The target was the bromodomain of Bromodomain-containing factor 2 from Saccharomyces cerevisiae. The site, a largely basic surface of helices and loops with several hydrophobic side chains, was engaged by an antibody Fv.

Target sequence: EAEELPPHQSKYLLSSIKATKRLKDARPFLKPVDPIALNIPHYFNYVQTPMDLSLIETKLQGNVYHSVEQVTSDFKTMVDNCLNFNGPESSISSMAKRIQKYFEKKLSAM

Starting design: VH: QITLKESGPTLVKPTQTLTLTCTFSGFSLSTPGFEASWIRQPPGKALEWLASIWSNDEKGYNPSLKSRLTVTKDTSKNQVVLTMTNMDPVDTATYYCARSYERGTDYWGQGTLVTVSS VL: DIQMTQSPSSLSTSVGDRVTITCRASQDIDNYLAWYQQKPGKAPKLLIYDASTLQSGVASRFSGSGSGTDFTFTISSLQPEDVATYFCQQLLSFPFTFGQGTKLEIK

Modelled complex:
């Protein structure tokens, strides 16, 4: 029997994701990557598990997560996808790392 | 050499719609991770951020002006366009376009003074 | 909205002097702060980003420090060409608000 996150943890995580989405650096990560619209048709050759902040928020709202680690794993997947597709030294990958650091700081205060 | 240049009308009557175009040279709007911004400065007053558009076509607007603002980009023309509806004399300002790349707003256009008067 | 309060509003000092300008955010902005220089009739020029990182091509006499809500901009030895208005800007979240500015003059 899978247990839900405690309500106070779920609310805190949701609030933290919403705060992250307001960051300037979060803009590339607000919605799923659309390879057709962005003219990057080979995107899914590099990214097998797409992830973005809207999906994490939706999963939190739907009580899909059973642990804080599952949330941080999805966040890490989102960041790693960016690093893998764009290269770790790219400007957009730097943005991904900064929002990850911001979210980790929020988690440490939980 | 990266340059940004604002173009559009310098005199607008109250209630009219302002359209400003920013043309980029030496930099492609297709570059991942970039942000283009519109910022204005009324004479003798502080700078005010209006709107931004990112390389992935996401947009952000100043909440106090959101109903009046639209920002778009055309990567084939290397242009970013701001539209601001229902202009009023209090909107008289120098309007700048600017670029952020790698976390700095490091390039600014020279600015264009837009005067709103009857 | 995050408000940025800058002080002093104006400052008059001598060539060679150390100049200090402060900026206070109404809430924690971590290090998401930039400093700009603006000369009359010109667009702003980025001097410092991430509160303390000097922009490429900017003279080393300029520096920034602070995090959270309290930030300091310093010119170690004022030069004649540094006469300008200086602004801070928070870049944590929109609207990306600016300070009201500090007008720097030479006696």
């Amino acid at each position: 029997e899978a247990e839900e996150l405690p309500p106070h943890q779920s609310k805190y995580l949701l609030s933290s994701i919403k705060a992250t989405k307001r960051l300037k650096d979060a803009r590339p990560f607000l919605k799923p990557v659309d390879p057709i619209a962005l003219n990057i048709p080979h995107y899914f050759n590099y990214v097998q598990t797409p992830m973005d902040l809207s999906l994490i928020e939706t999963k939190l709202q739907g009580n899909v997560y059973h642990s804080v680690e599952q949330v941080t794993s999805d966040f890490k997947t989102m960041v790693d996808n960016c690093l893998n597709f764009n290269g770790p030294e790219s400007s957009i990958s730097s943005m991904a790392k900064r929002i990850q650091k911001y979210f980790e700081k929020k988690l440490s205060a939980m | 050499q990266i340059t940004l240049k604002e173009s559009g009308p310098t005199l607008v009557k109250p209630t009219q719609t302002l359209t400003l175009t920013c043309t980029f040279s030496g930099f492609s709007l297709s570059t991942p991770g970039f942000e283009a911004s519109w910022i204005r400065q009324p004479p003798g007053k502080a700078l005010e951020w209006l709107a931004s558009i990112w390389s992935n076509d996401e947009k952000g607007y100043n909440p106090s002006l959101k109903s009046r603002l639209t920002v778009t980009k055309d990567t084939s023309k290397n242009q970013v366009v701001l539209t601001m509806t229902n202009m009023d004399p209090v909107d008289t300002a120098t309007y700048y376009c600017a670029r952020s790349y790698e976390r700095g707003t490091d390039y600014w256009g020279q600015g264009t003074l837009v005067t709103v008067s009857s | 909205d995050i408000q940025m309060t800058q002080s002093p509003s104006s400052l008059s000092t001598s060539v060679g002097d150390r100049v200090t300008i402060t900026c206070r955010a109404s809430q924690d902005i971590d290090n998401y702060l930039a400093w700009y220089q603006q000369k009359p009739g010109k667009a702003p020029k980025l001097l410092i980003y991430d509160a303390s990182t000097l922009q490429s091509g900017v003279a080393s006499r300029f520096s920034g420090s602070g995090s959270g809500t309290d930030f300091t901009f310093t010119i170690s030895s004022l030069q004649p060409e540094d006469v300008a208005t200086y602004f801070c800007q928070q870049l944590l979240s929109f609207p990306f608000t600016f300070g009201q500015g500090t007008k720097l003059e030479i006696k």

Numbering is sequential along each chain; binder residues are marked VH or VL, and unmarked residues are the target's. At the start, K24 and R27 lay at the centre of the interface, flanked by R22, L23, P28, L30 and K31, with further contacts between S91 and K105. All structures and changes in binding came from computational prediction, not from experiments. Each candidate was built on and compared with the best design so far, called the reference.

## Candidate 1: VH 54 and VL 96

The substitutions were W to Y at VH position 54 and F to L at VL position 96. The tryptophan had rested against R27 and the phenylalanine against K24. The modelled interaction got stronger, and both were carried forward.

VH Y54 still met R27 and added a hydrogen bond to the K24 backbone. VL L96 stayed on K24, now joined by VL F94. The smaller leucine may have let CDR-L3 fit better around the lysine, though this pair alone could not assign credit.

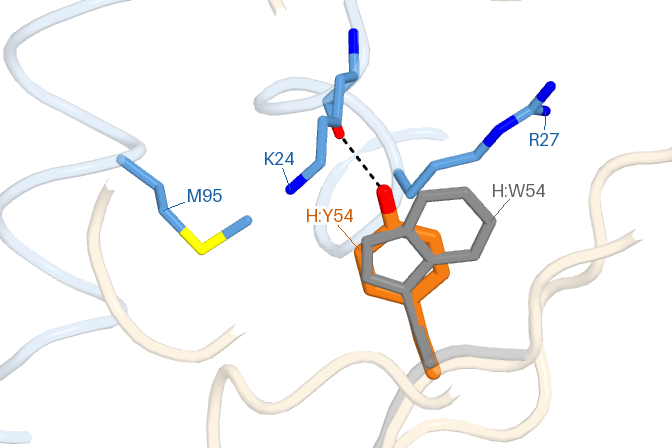
W to Y at VH position 54 beside K24, R27 and M95, with the old side chain gray, the new one orange and target residues blue. Only one of the repeated predictions is pictured each time, with dashes for its possible hydrogen bonds; some don't hold up in repeat predictions, and the text doesn't count them.

## Candidate 2: VH 54

Y to W at VH position 54 reversed one substitution, removing the tyrosine that touched R27 and bonded to K24. The predicted strength was about the same, so the reference kept tyrosine.

Tryptophan lay against R27 without the K24 hydrogen bond, while VH E102 gained a salt bridge with R98. Since either ring served, VL L96 probably accounted for the earlier gain.

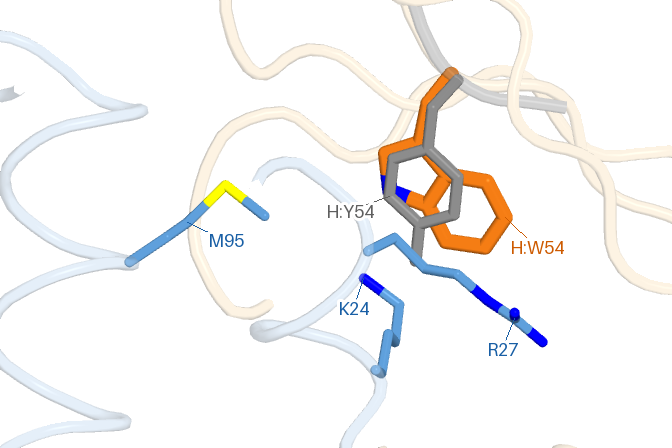
Y to W at VH position 54, with K24, R27 and M95.

## Candidate 3: VH 55

S to A at VH position 55 replaced a CDR-H2 serine that had no lasting contact with the target. This strengthened the modelled interaction, and alanine entered the reference.

VH A55 only grazed L38, so direct contact hardly explained the gain. Losing the hydroxyl may have changed how the loop settled.

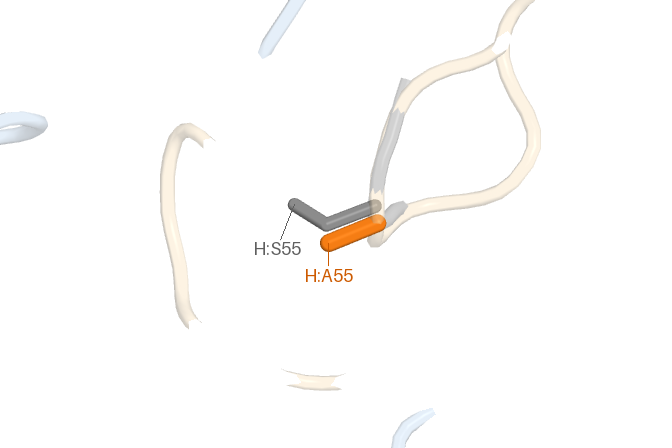
S to A at VH position 55, with no target residue near enough to draw.

## Candidate 4: VH 54 and 56

Y to W at VH position 54 was paired with N to V at VH position 56. The tyrosine had contacted K24 and R27, and the asparagine had hydrogen-bonded to the R27 backbone. The modelled interaction held level, and neither substitution was kept.

VH W54 retained R27, and VH V56 sat against P28 and L38. New hydrophobic contact may have offset the lost hydrogen bonds.

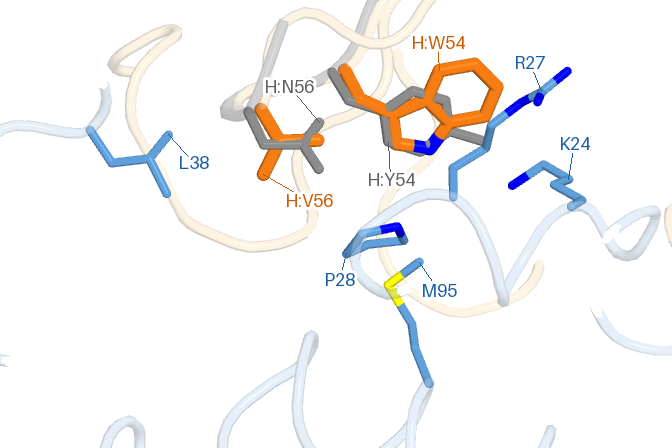
Y to W at VH position 54 and N to V at VH position 56, with K24, R27, P28, L38 and M95.

## Candidate 5: VH 31

T to N at VH position 31 changed a CDR-H1 residue that did not consistently reach the target. Little changed in predicted strength, and the reference stood.

VH N31 just brushed S91. Exchanging small polar side chains at the rim apparently mattered little.

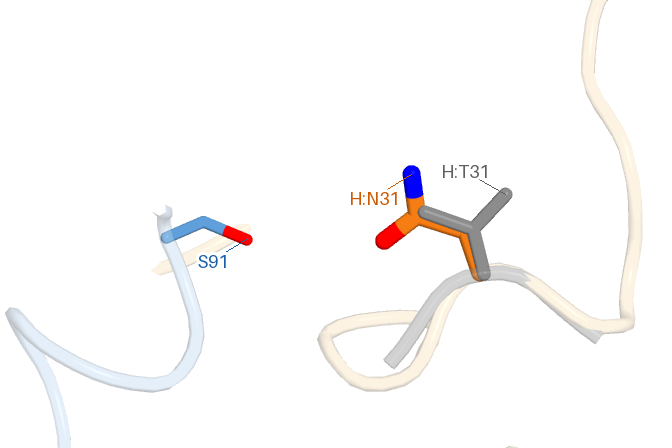
T to N at VH position 31, near S91.

## Candidate 6: VH 58 and VL 91

This candidate combined E to L at VH position 58 with L to Y at VL position 91. The glutamate had touched R27 and formed a salt bridge with K31, while the leucine had lain against K24. The modelled interaction got weaker, and both were dropped.

VH L58 contacted R27, L30 and K31 but could not pair with the lysine's charge. VL Y91 remained on K24. The lost salt bridge, extra bulk beside K24, or both could have been responsible.

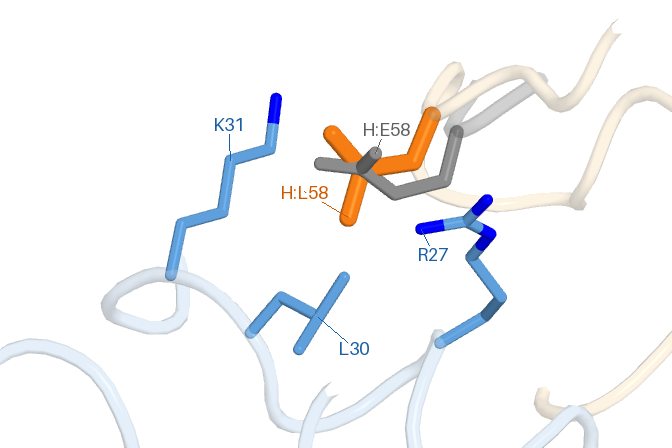
E to L at VH position 58, with R27, L30 and K31.

## Candidate 7: VH 55

A to G at VH position 55 removed the methyl group that grazed L38. The result was neither stronger nor weaker in the model, so alanine stayed.

Glycine made no persistent target contact. This suggested that alanine's advantage over serine came from lacking the hydroxyl more than from reaching L38.

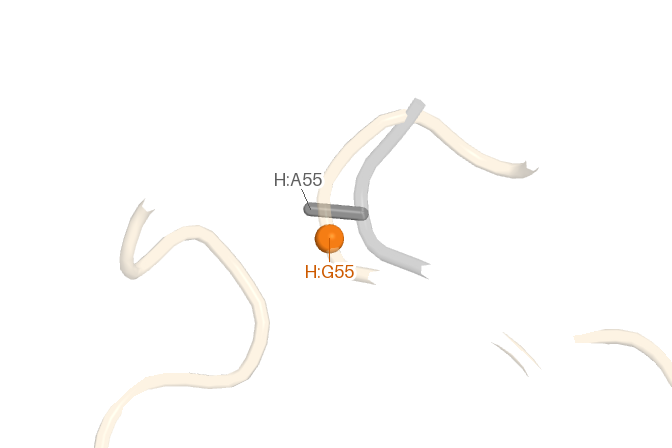
A to G at VH position 55, with no target residue within drawing range.

## Candidate 8: VH 33 and 103

G to V at VH position 33 came with R to S at VH position 103. The glycine had skimmed I92 and M95, and the arginine had lain against R98 despite their like charges. Together they weakened the modelled interaction and were not retained.

VH V33 met I92, but VH P32 lost that contact, and VH Y54 lost its K24 hydrogen bond and R27 packing. VH S103 scarcely reached R98. Valine may have displaced its neighbours, or the arginine's packing may have outweighed its repulsion.

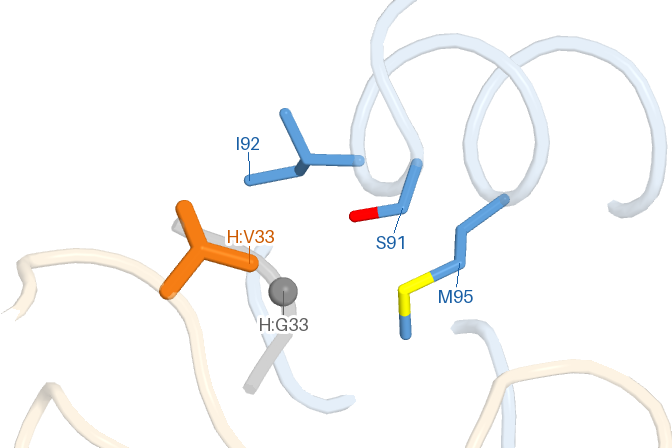
G to V at VH position 33, with S91, I92 and M95.

## Candidate 9: VH 59 and 100

The substitutions were K to S at VH position 59 and S to D at VH position 100, where the old residues had made only glancing contact with R27 and K24, respectively. A stronger modelled interaction made this the new reference.

VH S59 formed a backbone hydrogen bond with R27, and VH D100 settled against K24. VH E35 gained packing and a salt bridge with R27, while VH Y54 gave up its K24 hydrogen bond. Both substitutions made the binder more negative, which plausibly suited this basic patch, but neither was tested alone.

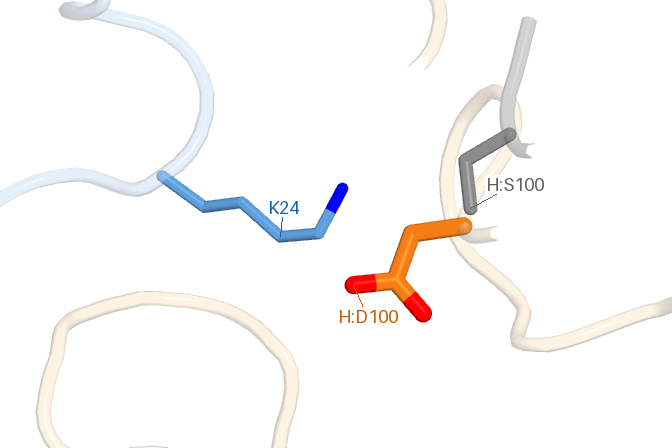
S to D at VH position 100, beside K24.

## Candidate 10: VH 59 and 60

S to K at VH position 59 was combined with G to A at VH position 60. The serine had hydrogen-bonded to R27, which the glycine only brushed. The interaction came out weaker in the model, leaving the reference unchanged.

Both new residues made only marginal contact with R27, whose salt bridge to VH E35 gave way to one with VH E58. A nearby positive charge or the added methyl may have disturbed the arginine's position.

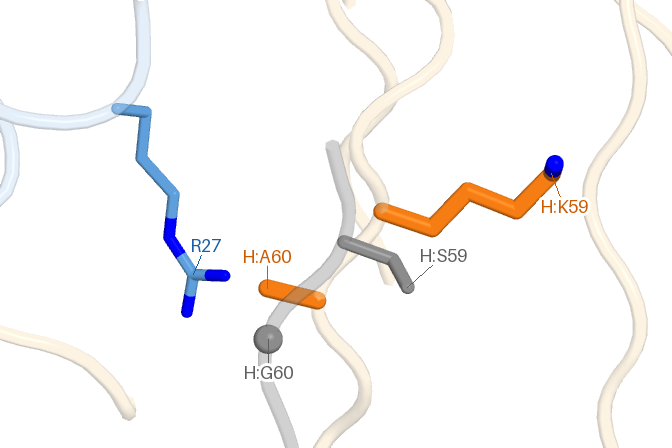
S to K at VH position 59 and G to A at VH position 60, near R27.

## Candidate 11: VH 100 and 105

In CDR-H3, D to E at VH position 100 accompanied T to Y at VH position 105. The aspartate had touched K24, and the threonine had no regular partner on the target. The modelled interaction weakened, and the pair was set aside.

Both new side chains reached K24, and VH E100 formed a salt bridge with it. However, VH E35 lost R27, suggesting that larger residues around K24 came at the expense of the neighbouring arginine.

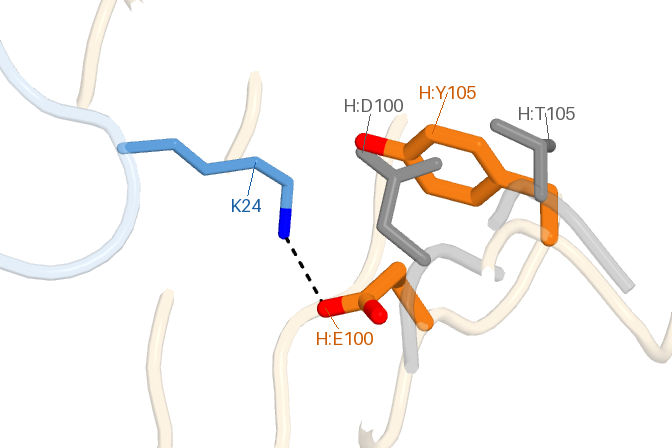
D to E at VH position 100 and T to Y at VH position 105, with K24.

## Candidate 12: VH 103 and VL 92

This candidate carried R to L at VH position 103 and L to N at VL position 92. The arginine had contacted R98. The leucine had rested on L23 and Y102, with its backbone bonded to that of K24. The modelled interaction became far weaker, and neither was kept.

The binder could not be placed with confidence, so its new contacts were unknown. A polar asparagine may have suited L23 and Y102 poorly, but the VH substitution could also have contributed.

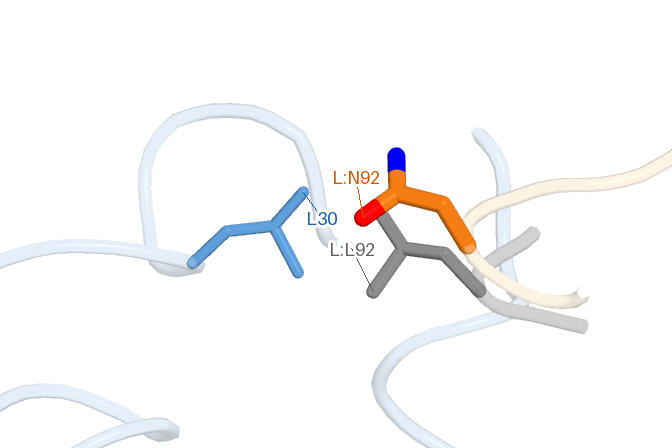
L to N at VL position 92, with the old binder laid onto the new pose and L30 drawn.

## Candidate 13: VH 60 and VL 92

G to A at VH position 60, at the fringe of R27, was paired with L to K at VL position 92, which contacted L23, K24 and Y102. Predicted binding was weaker, and the reference remained.

VL K92 preserved the leucine's contacts, but VH E35 lost R27. Lysine may have been unwelcome on a basic surface. Alternatively, VH A60 may have been the cause, since both candidates containing it lost that salt bridge.

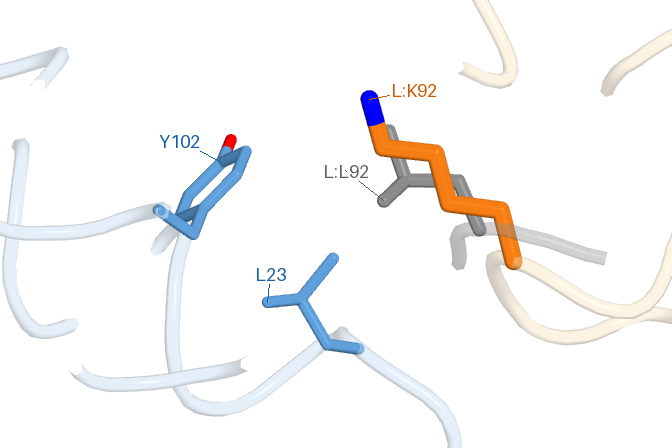
L to K at VL position 92, with L23 and Y102.

## Candidate 14: VH 102 and VL 32

E to T at VH position 102 came with Y to D at VL position 32. The glutamate had no stable target contact, and the tyrosine lightly touched D25 and R98. This pair gave a weaker modelled interaction and was discarded.

VH T102 grazed K24, while VL D32 brought a negative charge close to D25, and VH E35 again lost R27. Repulsion from D25 was a plausible contributor, as was removing an acid from CDR-H3.

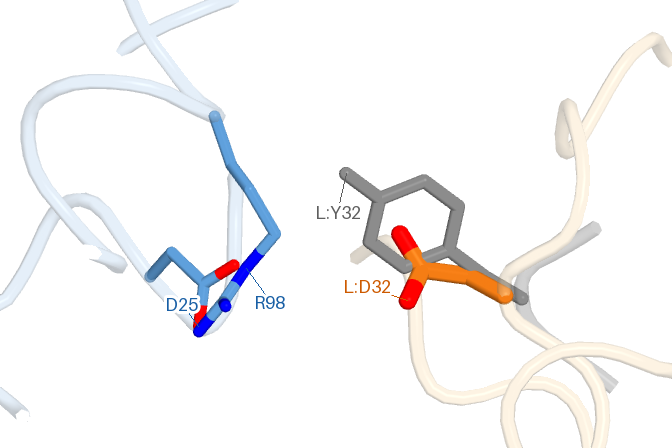
Y to D at VL position 32, with D25 and R98.

## Candidate 15: VH 54 and VL 94

The substitutions were Y to F at VH position 54 and F to Q at VL position 94. The tyrosine had covered R27, P28 and M95. The phenylalanine had lain against K24 and R27, with a backbone hydrogen bond to R22. The modelled interaction got slightly weaker, so the reference held.

VH F54 kept the ring's contacts and added I92. VL Q94 retained the R22 bond but traded its packing for a hydrogen bond to R27, which lost its bond with VH S59. A looser enclosure of R27 may explain the small decline.

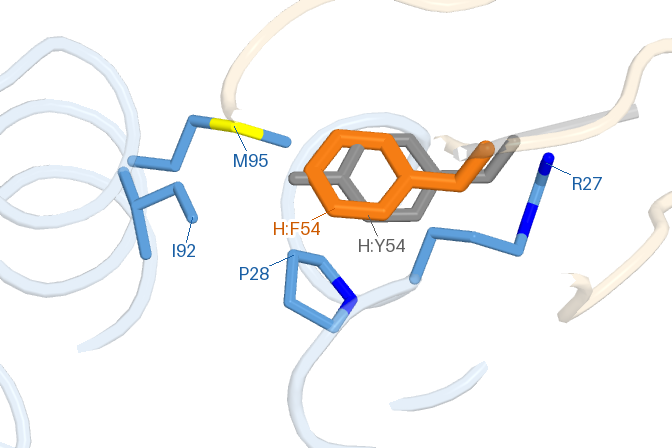
Y to F at VH position 54, with R27, P28, I92 and M95.

## Candidate 16: VL 32 and 93

Y to W at VL position 32 was joined by S to Y at VL position 93. The tyrosine had skimmed D25 and R98, and the serine had touched L23. In the model the interaction weakened, and neither was adopted.

VL W32 spread across L23, D25, R98 and Y102. VL Y93 lay against R22 and L23 and hydrogen-bonded to R22 and Y102. Yet VH E35 lost R27 and sat near the like-charged D25, so the larger rings may have shifted the Fv unfavourably.

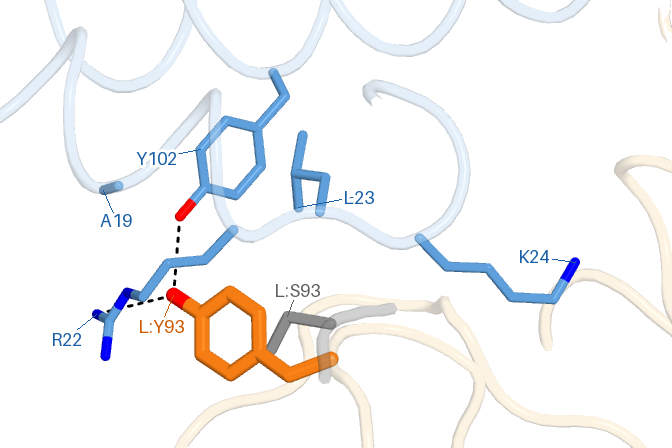
S to Y at VL position 93, with A19, R22, L23, K24 and Y102.

## The resulting design

Candidate 9 was best overall, with a confidently predicted interface and a far stronger modelled interaction than the start. In VH it carried W to Y at position 54, S to A at position 55, K to S at position 59 and S to D at position 100. In VL it carried F to L at position 96.

Final sequence: VH: QITLKESGPTLVKPTQTLTLTCTFSGFSLSTPGFEASWIRQPPGKALEWLASIYANDESGYNPSLKSRLTVTKDTSKNQVVLTMTNMDPVDTATYYCARDYERGTDYWGQGTLVTVSS VL: DIQMTQSPSSLSTSVGDRVTITCRASQDIDNYLAWYQQKPGKAPKLLIYDASTLQSGVASRFSGSGSGTDFTFTISSLQPEDVATYFCQQLLSFPLTFGQGTKLEIK

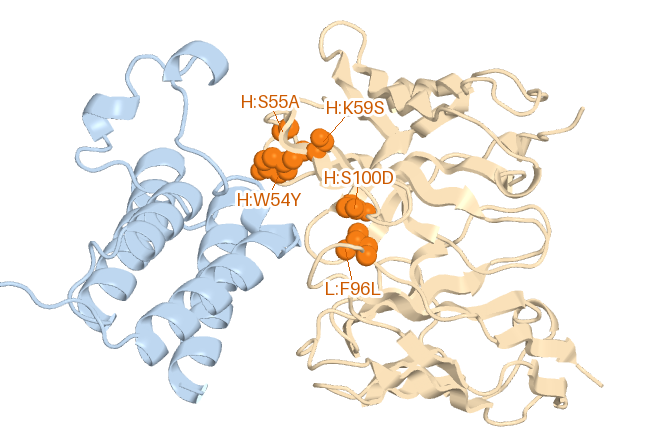
The whole final complex, with the target pale blue, the binder pale orange and side chains that differ from the start as orange spheres.

The predictions favoured a binder that held K24 and R27 together. Around K24, that meant leucines at VL 91 and 96 and aspartate at VH 100. Around R27, it meant an aromatic ring at VH 54, phenylalanine at VL 94, serine and glycine at VH 59 and 60, and a salt bridge from VH E35, whose loss repeatedly accompanied weaker predicted binding. At the flanks, they favoured an acid at VH 58 for K31, leucine at VL 92 for L23 and Y102, and alanine or glycine over serine at VH 55.

The cautions all came from paired substitutions, so they were less certain for any one position. The predictions disfavoured added positive charge near the basic centre, an acid facing D25, replacing VH R103, and bulkier side chains that gained local contacts while disturbing those around R27.